Substitutions in a minibinder against a lipoyl-binding domain

The target was a lipoyl-binding domain-containing protein from Alphaproteobacteria.

Target sequence: MSVAPDNVIIGIDATCASVNAYDLVVTDIMVSVGDTVEAEQILMILEYNKVVTEVTAPAPGTVVEILCQLRDEVQVGERLINIRPY

Starting binder, 93 residues: DFVGRVLHAGAKHRRRAGEFIRLAEAGRATPEQRADNVRLNERFLRLVATNEDTLEALRRAGADPEIVEATARILDERRRAGEEFARFLARLQ

Predicted structure:
Amino acid sequence: MSVAPDNVIIGIDATCASVNAYDLVVTDIMVSVGDTVEAEQILMILEYNKVVTEVTAPAPGTVVEILCQLRDEVQVGERLINIRPY
Amino acid sequence: DFVGRVLHAGAKHRRRAGEFIRLAEAGRATPEQRADNVRLNERFLRLVATNEDTLEALRRAGADPEIVEATARILDERRRAGEEFARFLARLQ
């Protein structure tokens, strides 16, 4: 039996289409640590200059860590959520 | 751009840390303000680590070595500043 010694974690980072967006505001967090999520499920909403970015799960899994709070200003590339797939 | 984001994050951290240090030295820092700065400094240090990883990926992809080295020195300074601020915050409790 091939056993991985540690948990596999998928990190979900902030993105934005605007080249000038350095700070994005967390305007909604729709999940909690421990929730199960599905692929493409919206986990939180970021906003920059009224442009909305939906942060989605790339695979099904369990939310293990949320690294920001409502109203935080986060930078493009900053880790926001860790999930454990399956 | 990546270098711009590195510079922006550091300037923002310096301003916020400096503002809190001045409040604390004046005896006006509240426990809520301290807790908020602890959380935000932890985020900053995580961002520094992420940016160090990104810089290494850019280096492997052939980015200009002079720019990579200059950015690495900035990130080293930012990591040390975040760690020093963490120690300051720990002493206030």
């Amino acid at each position: 039996m091939s056993v991985a010694p540690d948990n596999v974690i998928i990190g979900i980072d902030a993105t934005c289409a605007s080249v000038n967006a350095y700070d994005l505001v967390v305007t909604d967090i729709m999940v909690s640590v421990g929730d199960t999520v599905e692929a493409e499920q919206i986990l939180m909403i970021l906003e920059y200059n009224k442009v909305v970015t939906e942060v989605t799960a790339p695979a099904p899994g369990t939310v293990v860590e949320i690294l920001c709070q409502l109203r935080d200003e986060v930078q493009v590339g900053e880790r926001l959520i860790n999930i454990r797939p399956y | 751009d990546f270098v711009g984001r590195v510079l922006h994050a550091g300037a923002k951290h310096r301003r916020r840390a400096g503002e809190f240090i001045r409040l604390a030295e004046a005896g006006r820092a509240t426990p809520e303000q301290r807790a908020d700065n602890v959380r935000l400094n932890e985020r900053f240090l995580r961002l520094v680590a992420t940016n160090e990883d990104t810089l290494e990926a850019l280096r492997r992809a052939g980015a200009d070595p002079e720019i990579v080295e200059a950015t690495a020195r900035i990130l080293d300074e930012r990591r040390r500043a975040g760690e020093e601020f963490a120690r300051f915050l720990a002493r206030l409790q």

All structures and binding changes described here were predicted by computation rather than observed.

1. The first candidate was D1G/G4Y/R39G. The binder's Asp1 grazed target Val19 and Tyr22, and Gly4 grazed that same tyrosine. Arg39, on helix 2, hydrogen-bonded to target Gln69 and formed a salt bridge with target Asp72. Placed in the starting design, these substitutions shifted predicted binding very unfavorably. No reliable complex emerged, perhaps because glycine cannot replace arginine's charge and reach.

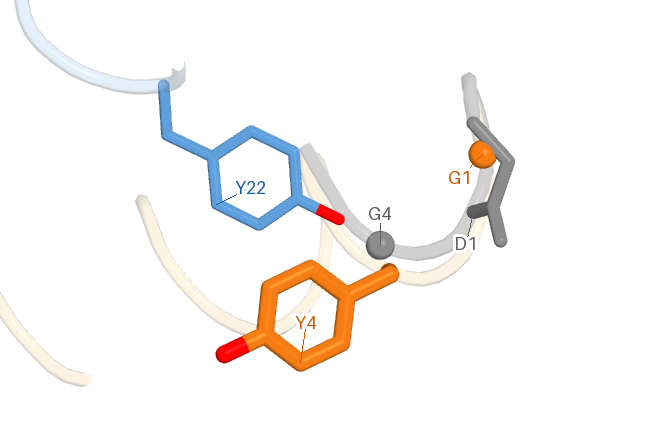
G4Y and D1G near target Tyr22, overlaid on the earlier pose, with old side chains gray, new ones orange and target residues blue. Each close-up shows one of several predicted models, with close polar atoms joined by dashes; a bond that most other predictions lack is treated as absent in the text.

2. Let's talk about R5N/R39K/R46L. Arg5, on helix 1, lay against target Tyr22 and Gln75, with a backbone hydrogen bond to the latter. Arg39 paired with target Asp72, and Arg46 rested on target Leu67. The set hurt predicted binding badly, leaving the pose uncertain. Lysine preserved the charge at 39, but that did not protect the combination.

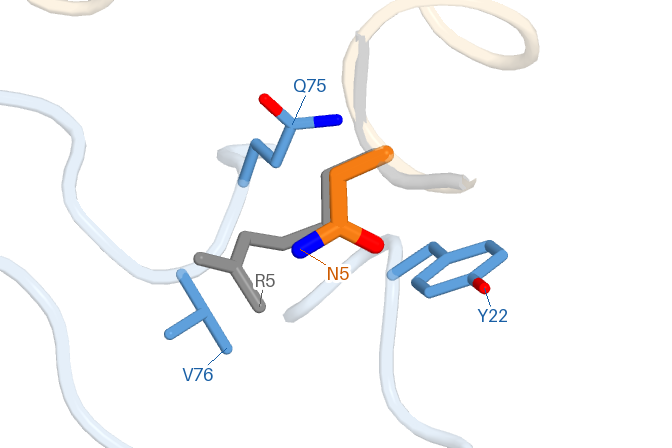
R5N overlaid on the earlier pose, with target Tyr22, Gln75 and Val76.

3. The binder was altered by R5T/H8T/T50Q. Arg5 and His8 both leaned on target Tyr22, His8 also hydrogen-bonded to target Asp23, and Thr50 skimmed target Gly77. The predicted grip was loosened, and no dependable pose was found. Two short threonines may have left the tyrosine poorly covered.

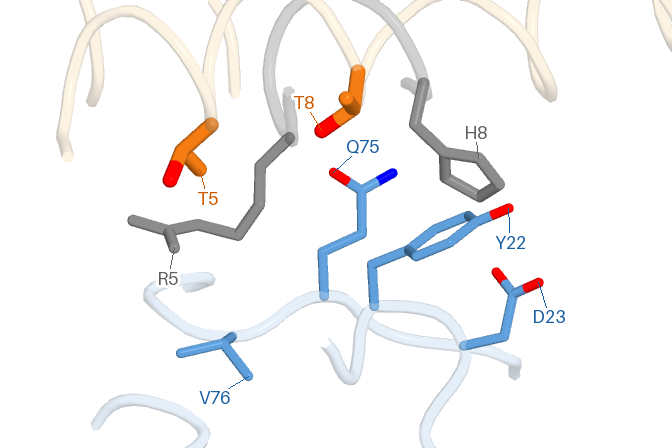
R5T and H8T with target Tyr22, Asp23, Gln75 and Val76.

4. Next under evaluation was G4E/K12R/E42A. Gly4 sat at the edge of target Tyr22, Lys12 on helix 1 formed salt bridges with target Asp23 and Glu73, and Glu42 had no lasting partner. The result was a far looser predicted binder than the current lead, with no settled pose. Arginine kept the charge at 12, so its shape or the new acid at 4 may have been responsible.

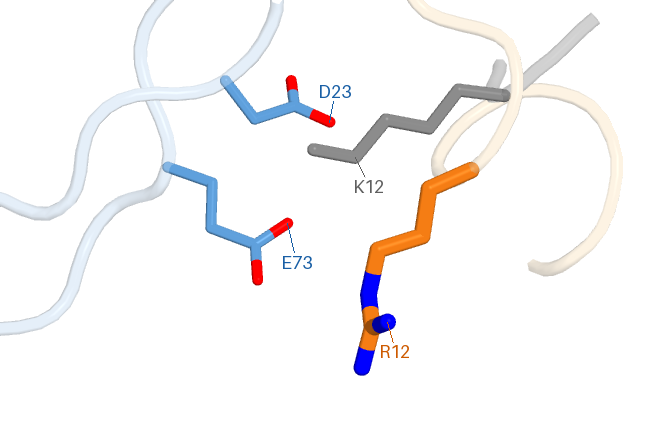
K12R overlaid on the earlier pose, with target Asp23 and Glu73.

5. In R5I/N51Q/I67L, Arg5 had lain against target Tyr22 and Gln75, Asn51 had brushed that glutamine, and the binder's Ile67, on helix 3, had made no steady contact. Placed in the current lead, the set shifted predicted binding very favorably and was carried forward. Ile5 nestled against target Tyr22 and Val76, while the other new residues stayed clear of the target. A branched hydrocarbon probably suited this nonpolar patch better than arginine, asparagine or threonine, although R5I was never tested alone.

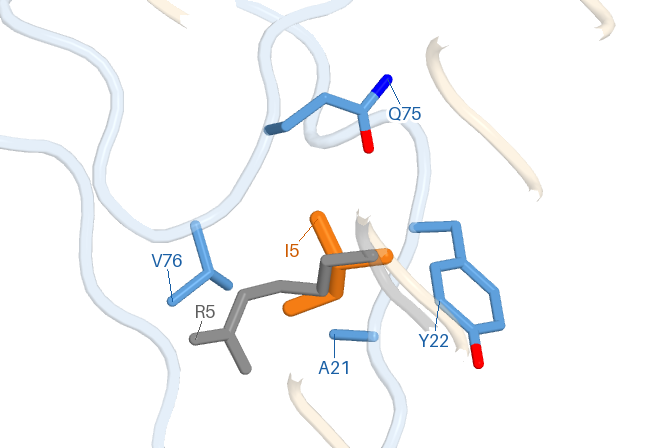
R5I with target Ala21, Tyr22, Gln75 and Val76.

6. Let's talk about D1Q/G4I/L47D. In the new lead, Asp1 made a backbone hydrogen bond with target Asn20, Gly4 grazed target Tyr22, and Leu47 on helix 2 rested against target Gln75 and Glu78. These changes greatly hurt predicted binding, and the binder could not be placed reliably. Aspartate at 47 would plausibly be repelled by the target's glutamate.

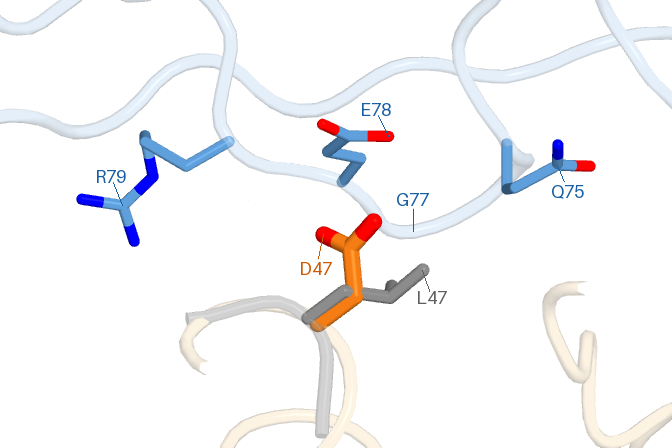
L47D overlaid on the earlier pose, with target Gln75, Gly77, Glu78 and Arg79.

7. The binder was altered by G4E/R39L/L47R. Gly4 bordered target Tyr22, Arg39 engaged target Gln69 and Asp72, and Leu47 covered target Gln75 and Glu78. The modelled grip was loosened sharply, with no trustworthy pose. Leucine could not keep the salt bridge at 39, and a positive charge at 47 apparently did not compensate.

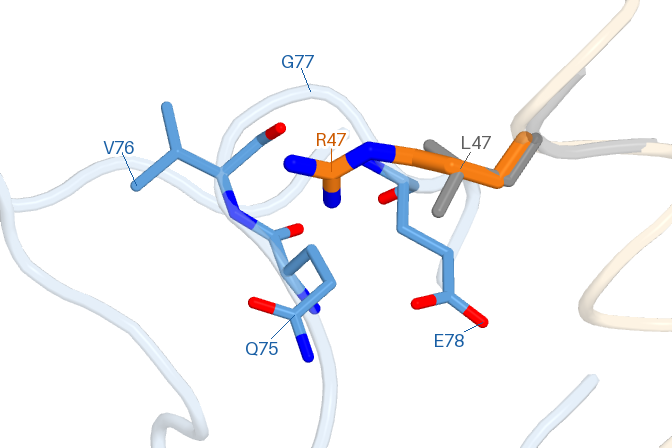
L47R overlaid on the earlier pose, with target Gln75, Val76, Gly77 and Glu78.

8. Under evaluation here was A35T/E52R/A72S. The binder's Ala35 and Glu52 on helix 2, and its Ala72 on helix 3, had no steady target contact. The result was a tighter predicted binder and became the current lead. The replacements found no lasting partners either, so contacts did not explain the gain.

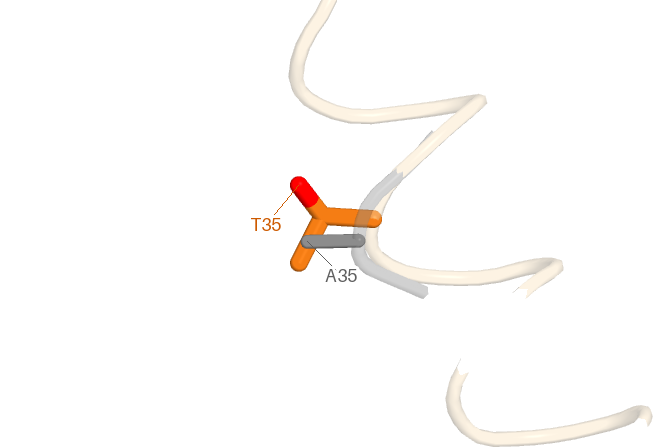
A35T, with no target residue close enough to draw.

9. R39H/R46L/L47F changed helix 2, where Arg39 met target Gln69 and Asp72, Arg46 met target Leu67, and Leu47 met target Gln75 and Glu78. In the current lead, it shifted computed binding very unfavorably and left the pose unresolved. The added nonpolar surface may have been a poor exchange for positive charge facing an acidic target.

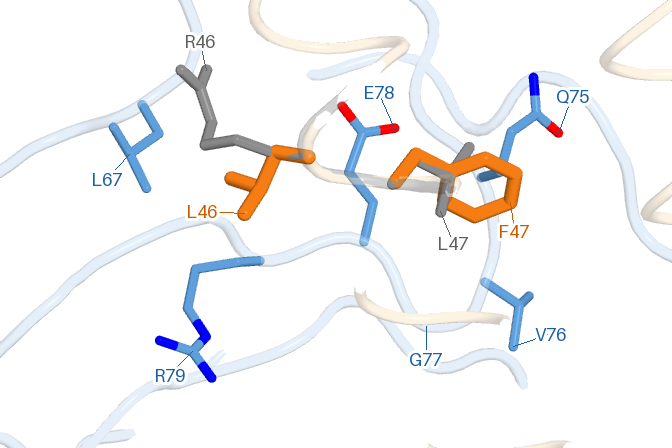
L47F and R46L overlaid on the earlier pose, with target Leu67, Gln75 and Glu78 among the residues drawn.

10. Let's talk about D1N/A9Y/L47K. Asp1 had its backbone hydrogen bond with target Asn20, Ala9 lightly touched target Gln75, and Leu47 lay on target Gln75 and Glu78. The set hurt predicted binding severely, and no convincing complex formed. Tyrosine may have crowded position 9, and lysine may have fitted less snugly than leucine.

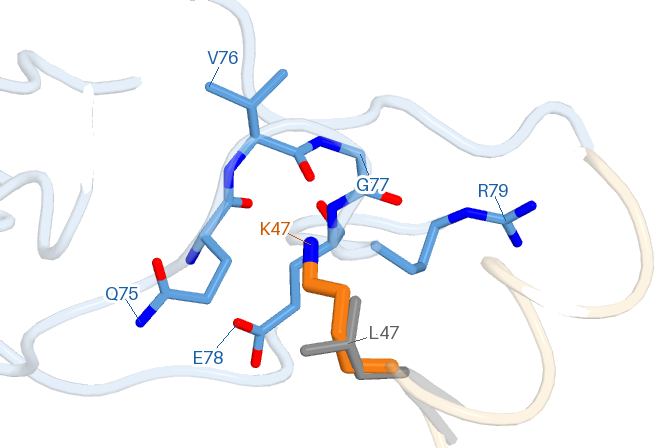
L47K overlaid on the earlier pose, with target Gln75 and Glu78 among the residues drawn.

11. The binder was altered by H8T/R39Y/R43W. His8 contacted target Tyr22 and Asp23, and Arg39 paired with target Asp72. Arg43, on helix 2, formed salt bridges with target Asp72 and Glu78 and hydrogen-bonded to the backbone of target Glu73. The predicted grip was greatly loosened, and the placement was uncertain. Neutral aromatic rings probably could not sustain this charged network.

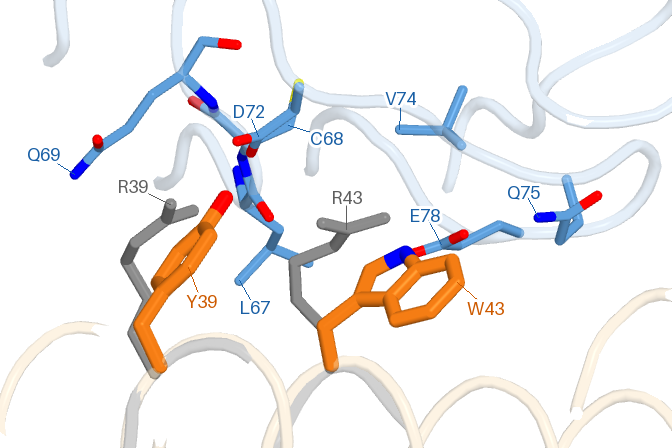
R43W and R39Y overlaid on the earlier pose, with target Gln69, Asp72 and Glu78 among the residues drawn.

12. Then came G4W/R39S/L47G, where Gly4 had skimmed target Tyr22, Arg39 had reached target Gln69 and Asp72, and Leu47 had covered target Gln75 and Glu78. The result was a much looser predicted binder, lacking a dependable pose. Shrinking both helix 2 residues likely removed useful contacts, and tryptophan may have been too bulky.

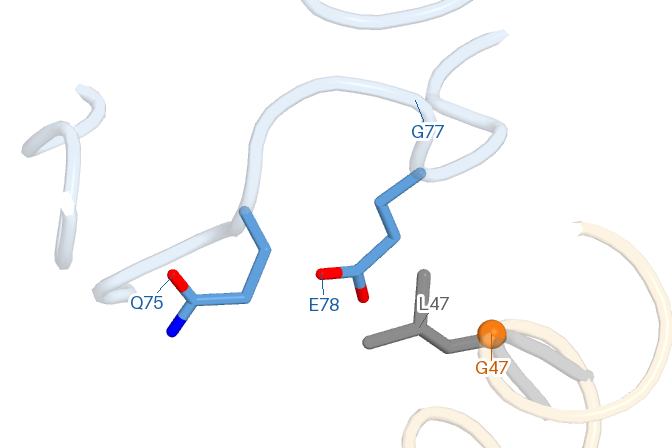
L47G overlaid on the earlier pose, with target Gln75, Gly77 and Glu78.

13. I5T/K12G/R43G replaced Ile5, which lay on target Tyr22 and Val76, along with Lys12 and Arg43, which between them paired with target Asp23, Asp72, Glu73 and Glu78. Placed in the current lead, it shifted predicted binding very unfavorably, with no reliable pose. Glycines cannot form those salt bridges and may also have destabilized the helices.

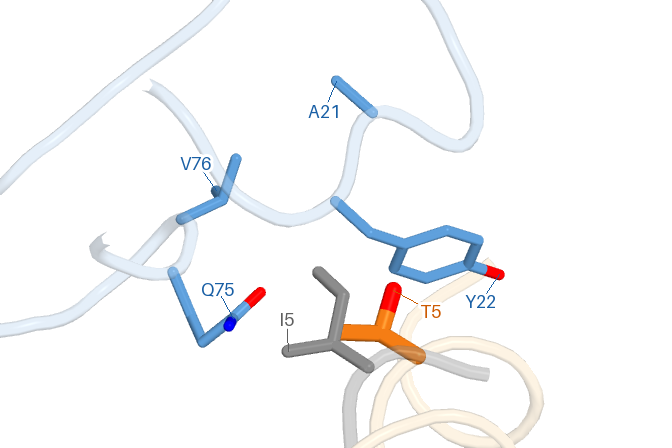
I5T overlaid on the earlier pose, with target Ala21, Tyr22, Gln75 and Val76.

14. Let's talk about G4L/R39E/R43G. Gly4 bordered target Tyr22, while both arginines converged on target Asp72. The set badly hurt modelled binding, and the complex was unresolved. Removing one positive charge and reversing the other probably turned attraction into repulsion.

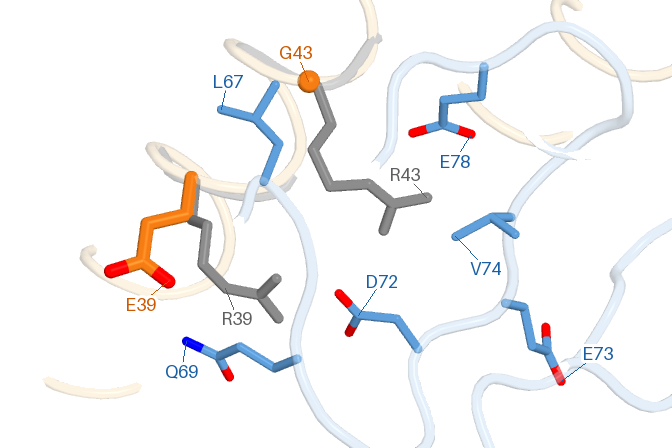
R43G and R39E overlaid on the earlier pose, with target Gln69, Asp72, Glu73 and Glu78 among the residues drawn.

15. The binder was altered by R14E/Q33T/D36E. Arg14 on helix 1, and Gln33 and Asp36 on helix 2, had no lasting target contact. The predicted grip was tightened, and this candidate became the current lead. Asp1 gained a backbone-to-backbone hydrogen bond with target Val19, but Glu36 sat near the like-charged target Asp72. A subtle repositioning may have helped, though the contacts gave no clear explanation.

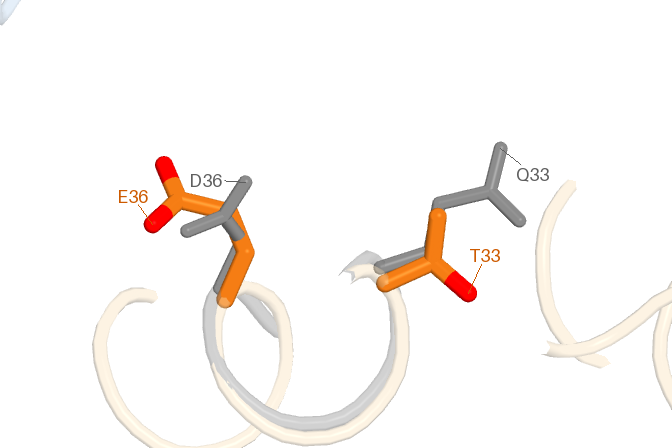
D36E and Q33T, with no target residue close enough to draw.

16. Under evaluation next was K12N/T50R/S72E. Lys12 bridged target Asp23 and Glu73, Thr50 brushed target Gly77, and the binder's Ser72 had no steady partner. The result was a far looser predicted binder with no settled pose. Short, neutral asparagine was likely a poor match for the paired acids.

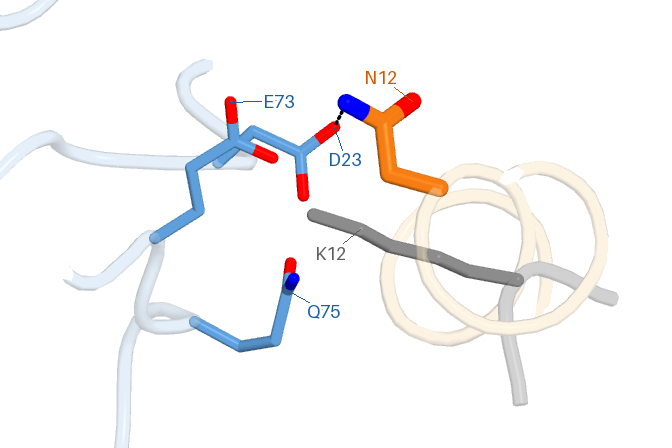
K12N with target Asp23, Glu73 and Gln75.

17. In D1E/A9I/K12Y, Asp1 had bonded to the backbone of target Val19, Ala9 had grazed target Gln75, and Lys12 had bridged target Asp23 and Glu73. Added to the current lead, the set shifted predicted binding very unfavorably and gave no trustworthy pose. Losing lysine's charge was a plausible cause, as was crowding at 9.

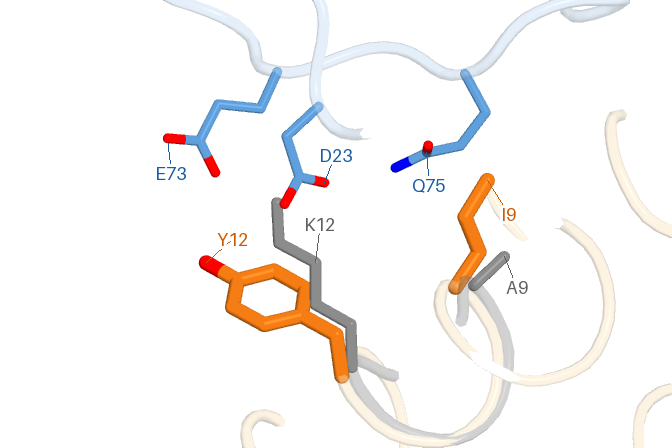
K12Y and A9I overlaid on the earlier pose, with target Asp23, Glu73 and Gln75.

18. Let's talk about I5N/A9R/K12H. Along helix 1, Ile5 lay on target Tyr22 and Val76, Ala9 approached target Gln75, and Lys12 paired with target Asp23 and Glu73. These substitutions greatly hurt predicted binding, leaving the pose in doubt. Asparagine probably suited the nonpolar patch poorly, and histidine, usually neutral, would be a weak stand-in for lysine.

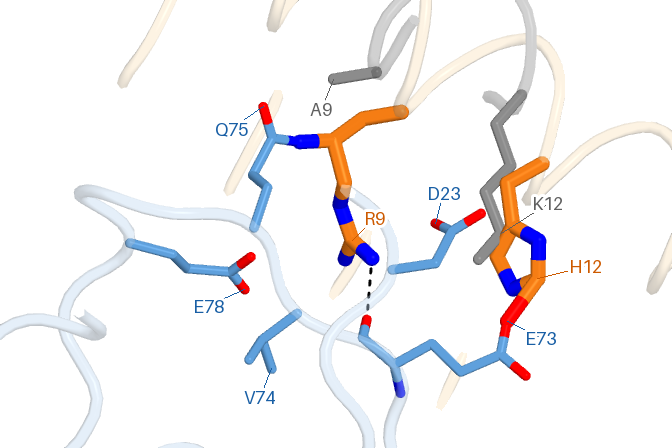
K12H and A9R with target Asp23, Glu73, Val74, Gln75 and Glu78.

19. The binder was altered by G4E/H8E/A61D. Gly4 grazed target Tyr22, His8 lay against it and hydrogen-bonded to target Asp23, and Ala61 had no steady contact. The predicted grip was loosened sharply. Glu8 still touched target Tyr22 but lost the hydrogen bond, while Glu4 and Asp61 found no partners. Ile5 left target Tyr22 and Val76 for target Asn20, and Asp1 lost its bond to target Val19. Ala9 and Lys12 settled more closely on target Gln75 and Glu73, respectively. Repulsion between Glu8 and target Asp23 may have displaced helix 1.

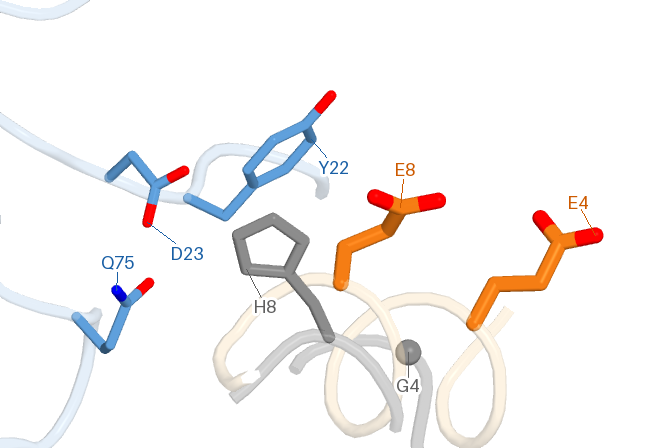
H8E and G4E with target Tyr22, Asp23 and Gln75.

The best design overall was candidate 15, which accumulated R5I/N51Q/I67L, A35T/E52R/A72S and R14E/Q33T/D36E. It was predicted to bind far better than the starting design, and its interface was modelled with confidence.

Final sequence: DFVGIVLHAGAKHERRAGEFIRLAEAGRATPETRTENVRLNERFLRLVATQRDTLEALRRAGADPELVEATSRILDERRRAGEEFARFLARLQ

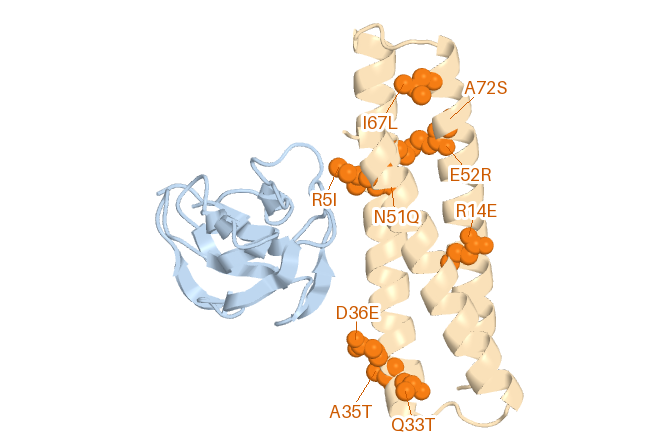
The final complex, with the target pale blue, the binder pale orange and side chains differing from the start as orange spheres.

For this target, the predictions favored positive charges facing its acids, with nonpolar contacts alongside. On helix 1, that meant a branched hydrophobic Ile5 against target Tyr22 and Val76, His8 to touch that tyrosine and hydrogen-bond to target Asp23, and Lys12 between target Asp23 and Glu73. Just before the helix, Asp1 contributed through its backbone. On helix 2, it meant long, positive Arg39 and Arg43 at target Asp72, with Arg43 also reaching target Glu78. Arg46 rested on target Leu67, and nonpolar Leu47 covered target Gln75 and Glu78.

The predictions disfavored candidates that removed those charges, put acids at binder positions 8, 39 or 47, placed small polar residues at 5, or enlarged Gly4 or Ala9. Even candidates that exchanged lysine and arginine fared poorly. Because substitutions always came in threes, these preferences remained inferences about individual positions. Every predicted gain left the salt-bridging residues intact, and the largest included the hydrophobic substitution at position 5.